Designing a nanobody against a Moritella metal-binding protein

The target was a metal-binding protein from Moritella, possibly one domain of it: MTESIHGREIVALLAAQSQGMKEAELLNLIGKQFPQDLFHTCKIKGMDKAQILANMMTKGRIVEKNSVLVAETSCGCKNK

The starting nanobody, numbered sequentially along its chain, was: QVQLVESGGGLVQAGGSLRLSCAASGITSSIYRMGWYRQAPGKERELVAGIIAFNGGTYYADSVKGRFTISRDNAKNTVYLQMNSLKPEDTAVYYCAARLYNNYEDLYWGQGTQVTVSS

Co-folded model of the target and the binder:
């Protein structure tokens, strides 16, 4: 069975970049790190890399600032 | 491969409302997210709101949460921005943008529509 990757792993990849990443660069990195291209959250299964990235934006975990994406670790999220 | 045409901008008093529309044409099945950006004079273009294609989830800049609502009509590939409780600081050119599955490198942009909020 192809292992599905939780969206928190995408947030963690981006968080390691101190100045964020452009969306295309992040999608390429996700594809290299997780070549199975299968992602989930607690509520949604069966997402590809573009879908999980967009879903993390809807959850406020990834935000767009100054033309790059940055990870958001505000107090409003579950403690990781 | 995709064209975006905005409409609905104009002059409105503070506290008023305005509704922007963005009609997408071309190979629209490749769009994975669409959104609205704005650029005030002397400022960088900033995200206002976005909507993801596969499930309709939405996200907003902190400055517009609770006042603006993004929505879509899938039958026409049209995205709307309902702007309520407008403030002078919302004055900007508003741009529709799309990101495509087949070309992550480029955002596709519309021509822009001016929104002016007078006090």
């Amino acid at each position: 069975m192809t292992e599905s990757i939780h969206g928190r792993e995408i947030v963690a990849l981006l968080a390691a970049q101190s100045q964020g990443m452009k969306e295309a660069e992040l999608l390429n990195l996700i594809g290299k790190q997780f070549p199975q291209d299968l992602f989930h959250t607690c509520k949604i299964k069966g997402m590809d890399k573009a879908q999980i990235l967009a879903n993390m934006m809807t959850k406020g975990r990834i935000v767009e600032k100054n033309s790059v994406l940055v990870a958001e670790t505000s107090c409003g999220c579950k403690n990781k | 491969q995709v064209q975006l045409v905005e409409s609905g901008g104009g002059l409105v008093q503070a506290g008023g409302s305005l509704r922007l529309s963005c009609a997408a044409s071309g190979i629209t099945s490749s769009i994975y997210r669409m959104g609205w950006y704005r650029q005030a004079p002397g400022k960088e273009r900033e995200l206002v709101a976005g909507i993801i294609a596969f499930n309709g989830g939405t996200y907003y800049a902190d400055s517009v949460k609770g006042r603006f609502t993004i929505s879509r009509d899938n039958a026409k590939n049209t995205v709307y921005l309902q702007m309520n409780s407008l403030k002078p600081e919302d004055t900007a050119v508003y741009y529709c943008a799309a990101r495509l599955y087949n070309n992550y490198e480029d955002l596709y942009w519309g021509q822009g529509t001016q929104v002016t909020v007078s006090s």

All structures and binding outcomes described here were computed, and none was measured.

1. The first variant carried the binder edits Gly57Gln, Tyr104Phe and Glu105Phe. Gly57 in CDR2 grazed target Thr58, while in CDR3, Tyr104 lay against target Ala24, Leu27 and Lys49, and Glu105 brushed Ala24 and Asn28. The variant scored far below the starting design, which remained the current lead. It could not be placed reliably on the target, so the cause might have been the lost hydroxyl at 104 or the added bulk at 57 or 105.

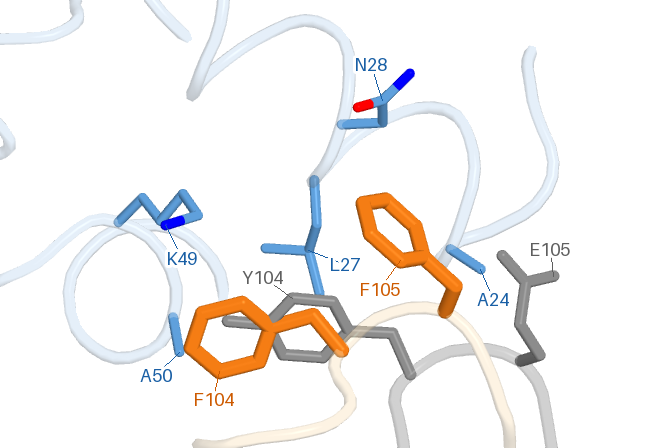
Tyr104Phe and Glu105Phe near target Ala24, Leu27, Asn28 and Lys49, with old side chains in gray, new ones in orange and target residues in blue. Each close-up shows one of several predicted models, with close polar atoms joined by dashes; the description keeps to bonds found in a majority of the models.

2. Phe54Ile and Asp106Ser were made together. Phe54 in CDR2 rested against target Met47 and Gln51, whereas Asp106 in CDR3 had no lasting contact. The pair was predicted to improve binding, and the variant became the current lead. Ile54 kept the same partners, and Ser106 stayed clear of the target. A branched aliphatic side chain may suit the flexible, nonpolar Met47, but the gain could also have come from removing the charge at 106.

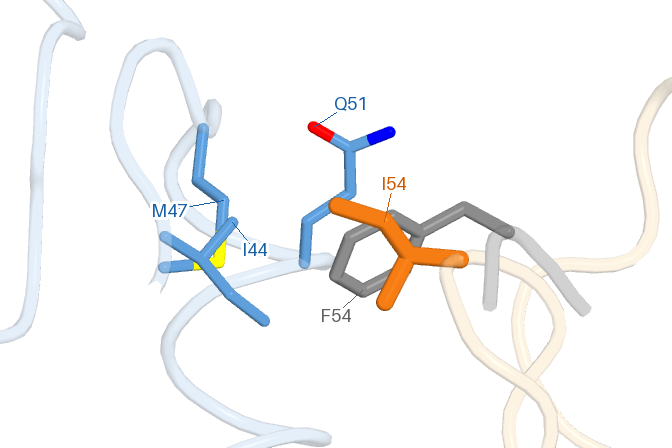
Phe54Ile beside target Ile44, Met47 and Gln51.

3. Tyr32Arg, Arg33Lys and Arg99Lys altered the binder residues around target Glu23. In CDR1, Tyr32 hydrogen-bonded to Glu23 and touched Ala50, and Arg33 formed salt bridges with Glu23 and Glu64 while lying against Met57. Arg99 in CDR3 also made a salt bridge with Glu23. These edits were predicted to weaken binding severely and were dropped. No dependable complex emerged. All three new residues were basic, which suggested that positive charge alone was insufficient. Lysine, for example, lacks the broad guanidinium group that helps arginine span two carboxylates.

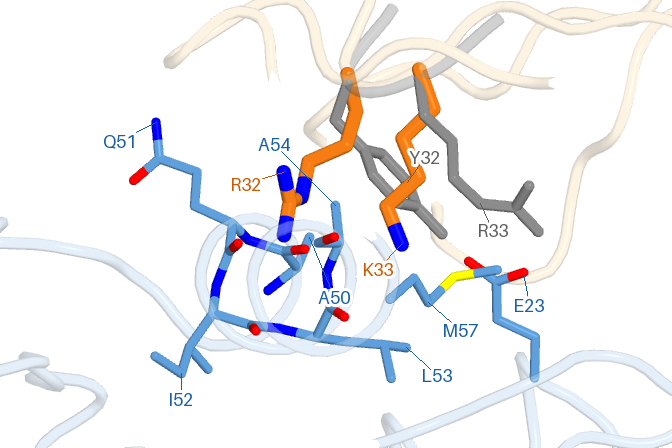
Arg33Lys and Tyr32Arg near target Glu23, Ala50, Ala54 and Met57.

4. Thr28Ile changed a CDR1 residue that had no persistent contact with the target. The edit was predicted to be beneficial and was carried into the current lead. Ile28 did not engage the target either, so the contacts left the gain unexplained. An indirect effect on the shape of CDR1 was one possibility.

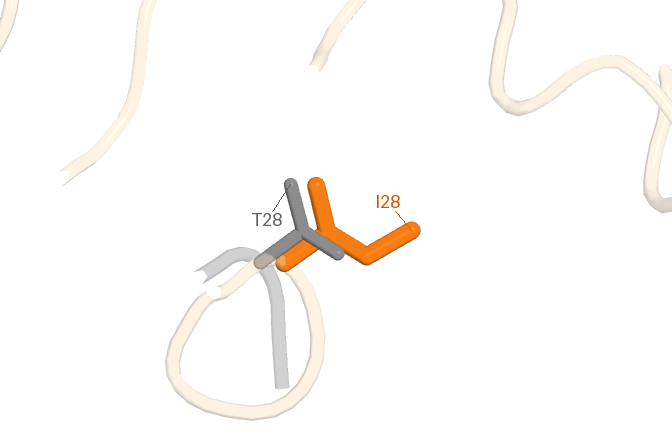
Thr28Ile, with no target residue close enough to be drawn.

5. Tyr32His, Gly57Thr and Tyr104Asp touched all three CDRs. Tyr32 had reached target Glu23 and Ala50, Gly57 had skimmed Thr58, and Tyr104 had covered Ala24, Leu27 and Lys49. The combination was expected to hurt binding badly, and the current lead stood. The variant's position on the target was uncertain. Histidine may have been too short to reach Glu23, and aspartate would have put a charge beside nonpolar Ala24 and Leu27, but neither effect was tested alone.

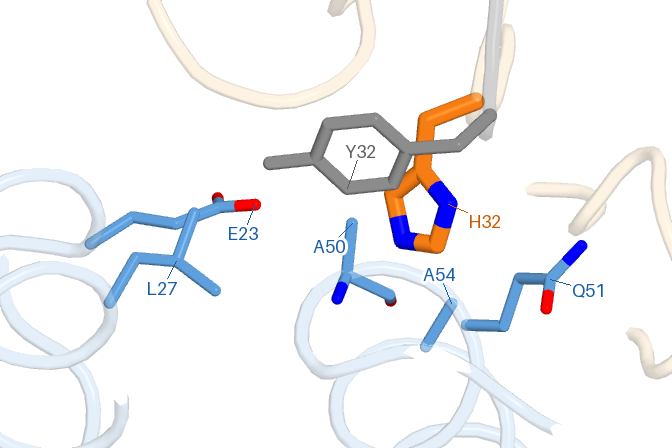
Tyr32His near target Glu23, Leu27, Ala50 and Ala54.

6. Ile52Leu and Thr58Asn both lay in CDR2. Binder Ile52 sat against Ala54, Asn55 and Thr58 on a target helix, and binder Thr58 only just reached target Thr58. Scoring far below the current lead, the variant was set aside. No binding arrangement could be trusted. Leucine is as large as isoleucine but branches farther from the backbone, so it may have fitted the helix less well, although the edit at 58 could equally have been responsible.

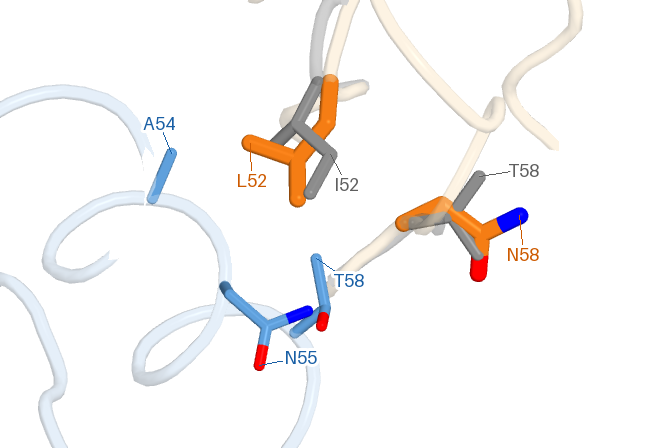
Ile52Leu and Thr58Asn facing target Ala54, Asn55 and Thr58.

7. Gly57Ser, Arg99Asn and Glu105Thr introduced small polar side chains into the binder. Gly57 bordered target Thr58, Arg99 paired with Glu23, and Glu105 now rested on Ala24. The edits were predicted to impair binding greatly and were not kept. The complex was too uncertain to show new contacts. Asparagine could not preserve the salt bridge, and threonine offered little surface to cover Ala24, so the variant may have given up interactions without replacing them.

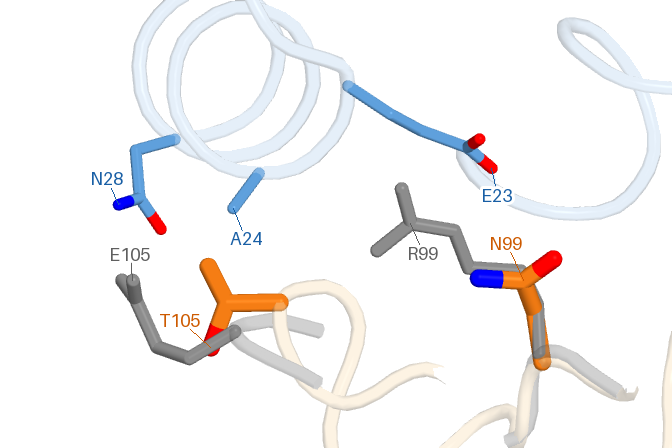
Glu105Thr and Arg99Asn near target Glu23, Ala24 and Asn28.

8. Glu105Tyr was tested alone, exchanging the acidic CDR3 residue that lay on target Ala24 for an aromatic one. It was predicted to be strongly deleterious, leaving the current lead unchanged. The variant found no well-defined place on the target. Tyrosine can cover a small nonpolar residue such as alanine, but the surrounding CDR3 sequence may not have accommodated the ring.

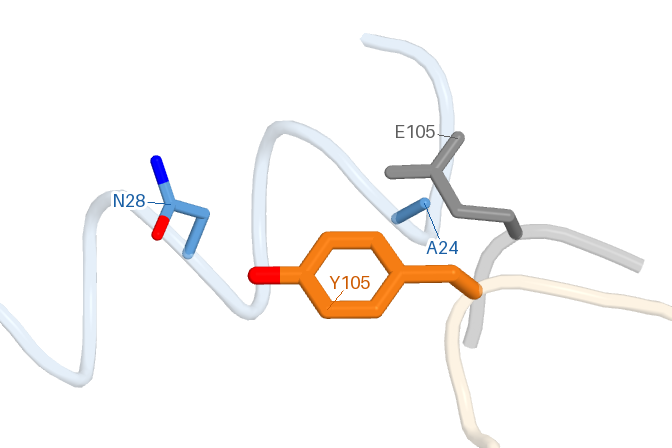
Glu105Tyr beside target Ala24 and Asn28.

9. The next variant paired Asn55Ser with Glu105Tyr. Binder Asn55 in CDR2 made glancing contact with target Ile44 and Asn55, and Glu105 lay on Ala24. This variant scored far below the current lead and was discarded. Its placement was again unreliable. Because Glu105Tyr alone had fared similarly, the result said little about serine at 55, except that it did not compensate.

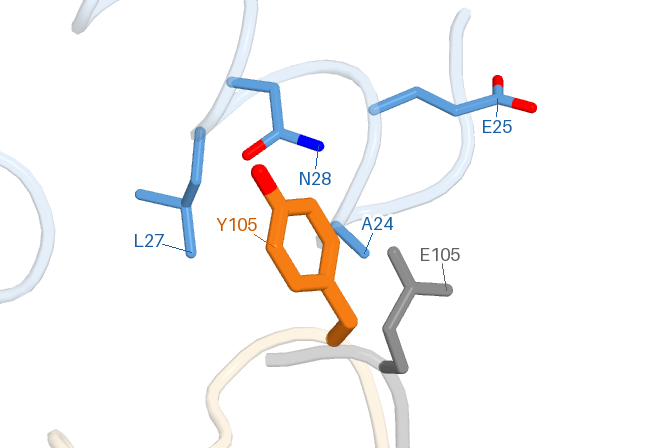
Glu105Tyr near target Ala24, Glu25, Leu27 and Asn28.

10. Arg99His and Leu100Ile changed adjacent CDR3 residues. Arg99 lay against target Glu23 and formed a salt bridge with it, while Leu100 had no regular partner on the target. The pair was predicted to weaken binding sharply, so the current lead was retained. No credible complex was obtained. Histidine is shorter than arginine and mostly uncharged at neutral pH, and the salt bridge was probably lost with nothing in this variant to offset it.

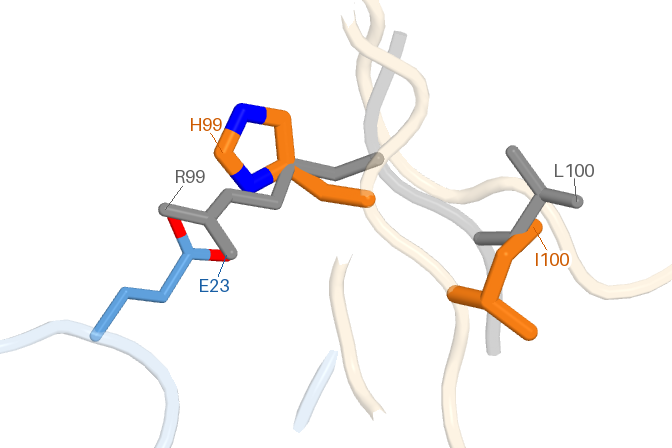
Arg99His and Leu100Ile with target Glu23.

11. Asn55Asp replaced an amide with a carboxylate of almost the same shape, at the CDR2 position that lightly touched target Ile44 and Asn55. The edit was expected to hurt binding considerably and was not adopted. Asp55 settled against Ile44, and neighboring binder Ile54 lost its contact with target Gln51. A charge is costly to bury against a hydrocarbon side chain, and that cost, with the disturbance at 54, plausibly accounted for the decline.

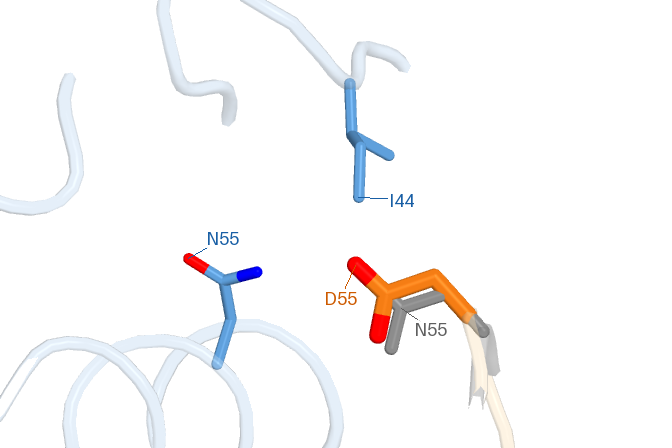
Asn55Asp beside target Ile44 and Asn55.

12. Tyr32Lys and Ile52Glu put charges at two binder contact positions. Tyr32 had hydrogen-bonded to target Glu23 and touched Ala50, and Ile52 had lain along Ala54, Asn55 and Thr58. A large loss of binding was predicted, and the current lead stayed in place. The variant had no convincing position on the target. Lysine might pair with Glu23 but offered no ring for Ala50, and glutamate seemed poorly suited to the uncharged helical patch around Ala54.

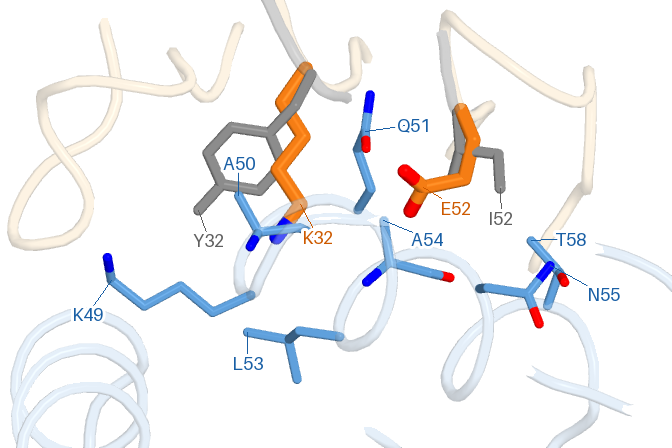
Tyr32Lys and Ile52Glu near target Ala50, Ala54, Asn55 and Thr58.

13. Arg99His, Leu100Ile and Glu105Tyr brought together the CDR3 edits of variants 8 and 10. In the current lead, Arg99 formed its salt bridge with target Glu23, Leu100 lacked a stable contact, and Glu105 rested on Ala24. The combination was predicted to strengthen binding greatly and became the current lead. Tyr105 spread across target Glu23, Ala24 and Leu27, His99 only grazed Glu23, and Ile100 stayed off the target. Binder Tyr101 also changed partners, gaining Leu27 and Lys49 while giving up Asp48 and Gln51, including a hydrogen bond to the latter. Since both parts had scored poorly on their own, the edits appeared to depend on each other. Shortening residue 99 may have made room near Glu23 for Tyr105, whose ring then more than repaid the lost salt bridge.

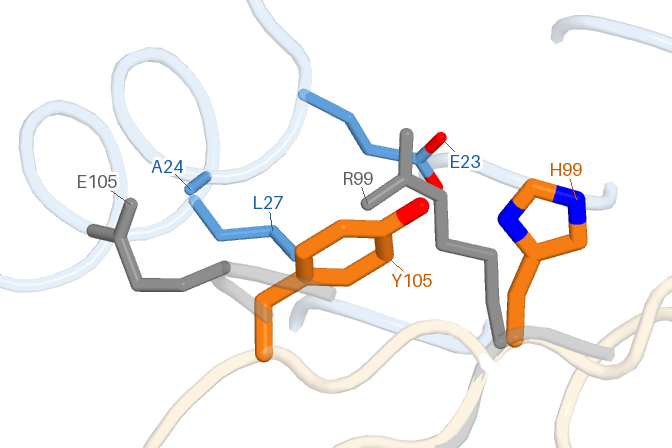
Glu105Tyr and Arg99His near target Glu23, Ala24 and Leu27.

14. His99Arg returned the original side chain to the binder position where histidine made only marginal contact with target Glu23. The variant scored far below the current lead, so His99 was kept. Arg99 did re-form the salt bridge, but this evidently did not ensure better predicted binding. The result isolated the value of histidine in the edited loop and fitted the idea that Arg99 and Tyr105 competed for space around Glu23.

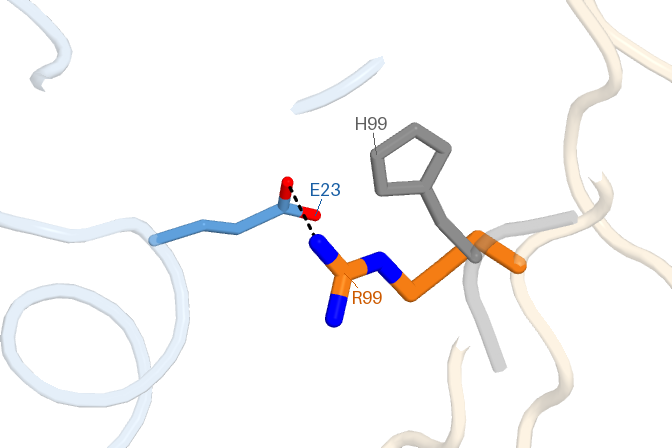
His99Arg beside target Glu23.

15. Tyr32Ile changed only the CDR1 residue that hydrogen-bonded to target Glu23 and lay against Ala50. It was predicted to impair binding severely and was rejected. No reliable complex remained. Isoleucine kept the hydrophobic character but had neither the ring nor the hydroxyl, suggesting that this position needed tyrosine's combination of reach, flat surface and hydrogen bonding. The earlier variants with arginine, histidine or lysine here were consistent with that reading.

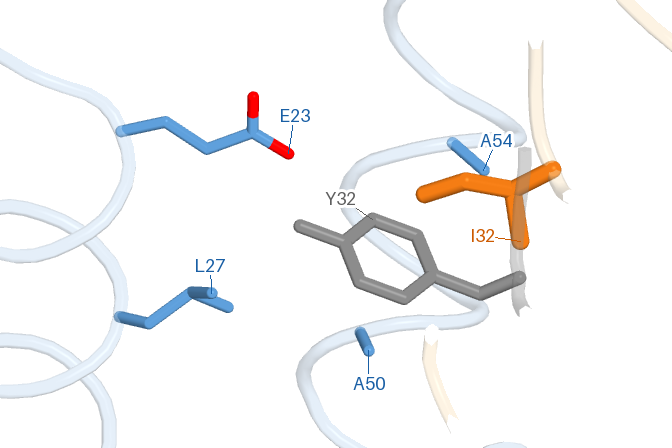
Tyr32Ile near target Glu23, Leu27, Ala50 and Ala54.

16. Gly57Leu, Tyr59Lys and His99Tyr were introduced together. In CDR2, Gly57 skirted target Thr58 and Tyr59 covered Met57 and Thr58, while His99 in CDR3 lay just within reach of Glu23. The set was predicted to be highly deleterious and was not carried forward. The binder's placement was uncertain, and no single edit could be blamed. Lysine removed an aromatic surface from Met57, and the larger residues at 57 and 99 may have caused crowding.

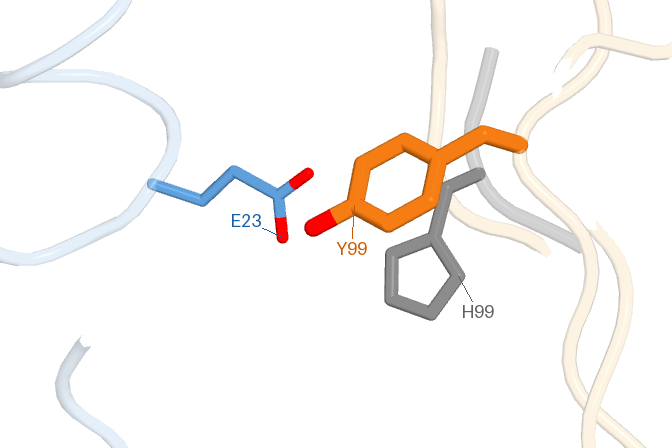
His99Tyr near target Glu23.

The best design overall was variant 13, which carried Thr28Ile, Phe54Ile, Arg99His, Leu100Ile, Glu105Tyr and Asp106Ser. It scored far above the starting design, and its interface was predicted with confidence.

Its sequence was: QVQLVESGGGLVQAGGSLRLSCAASGIISSIYRMGWYRQAPGKERELVAGIIAINGGTYYADSVKGRFTISRDNAKNTVYLQMNSLKPEDTAVYYCAAHIYNNYYSLYWGQGTQVTVSS

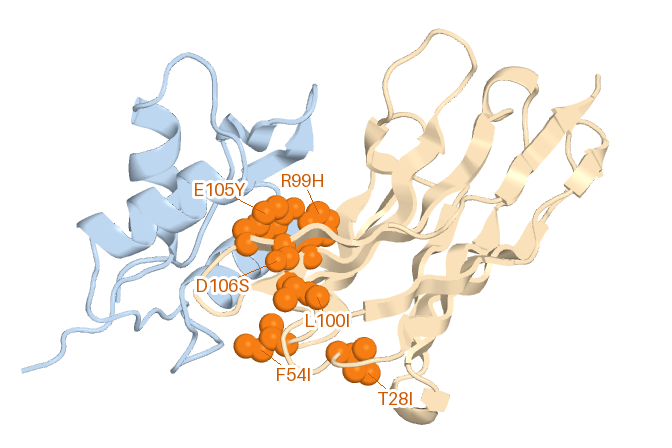
The final complex, with the target in pale blue, the binder in pale orange and the side chains that differ from the start as orange spheres.

For this target, the predictions favored a binder that met two acidic residues with well-placed polar groups and covered the nearby helices with aromatic and aliphatic side chains. Binder Tyr32 hydrogen-bonded to target Glu23 and touched Ala50, and it had the clearest support from a single edit among the original contacts. Binder Arg33 bridged Glu23 and Glu64, with framework Tyr37 adding a hydrogen bond to Glu64 and framework Leu47 lying against it. In CDR2, Ile52 and Tyr59 covered the helix from target Ala54 to Thr58, and nonpolar Ile54 met Met47 and Gln51. In CDR3, Tyr101 lay over target Leu27, Lys49 and Ala50, and Tyr105 over Glu23, Ala24 and Leu27. Tyrosine at 105 was favored only alongside His99 and Ile100, although the need for Ile100 was never tested separately. Ile28 was favored without any direct contact.

The predictions argued against replacing binder Tyr32, placing an acidic residue at 55 beside target Ile44, or restoring Arg99 in the edited CDR3. Every variant that altered binder Arg33, Ile52, Gly57, Thr58, Tyr59 or Tyr104 also scored far lower, but each carried other edits, so the case for preserving those residues was weaker. Around target Glu23, the predictions favored CDR3 side chains that fitted together over an additional salt bridge.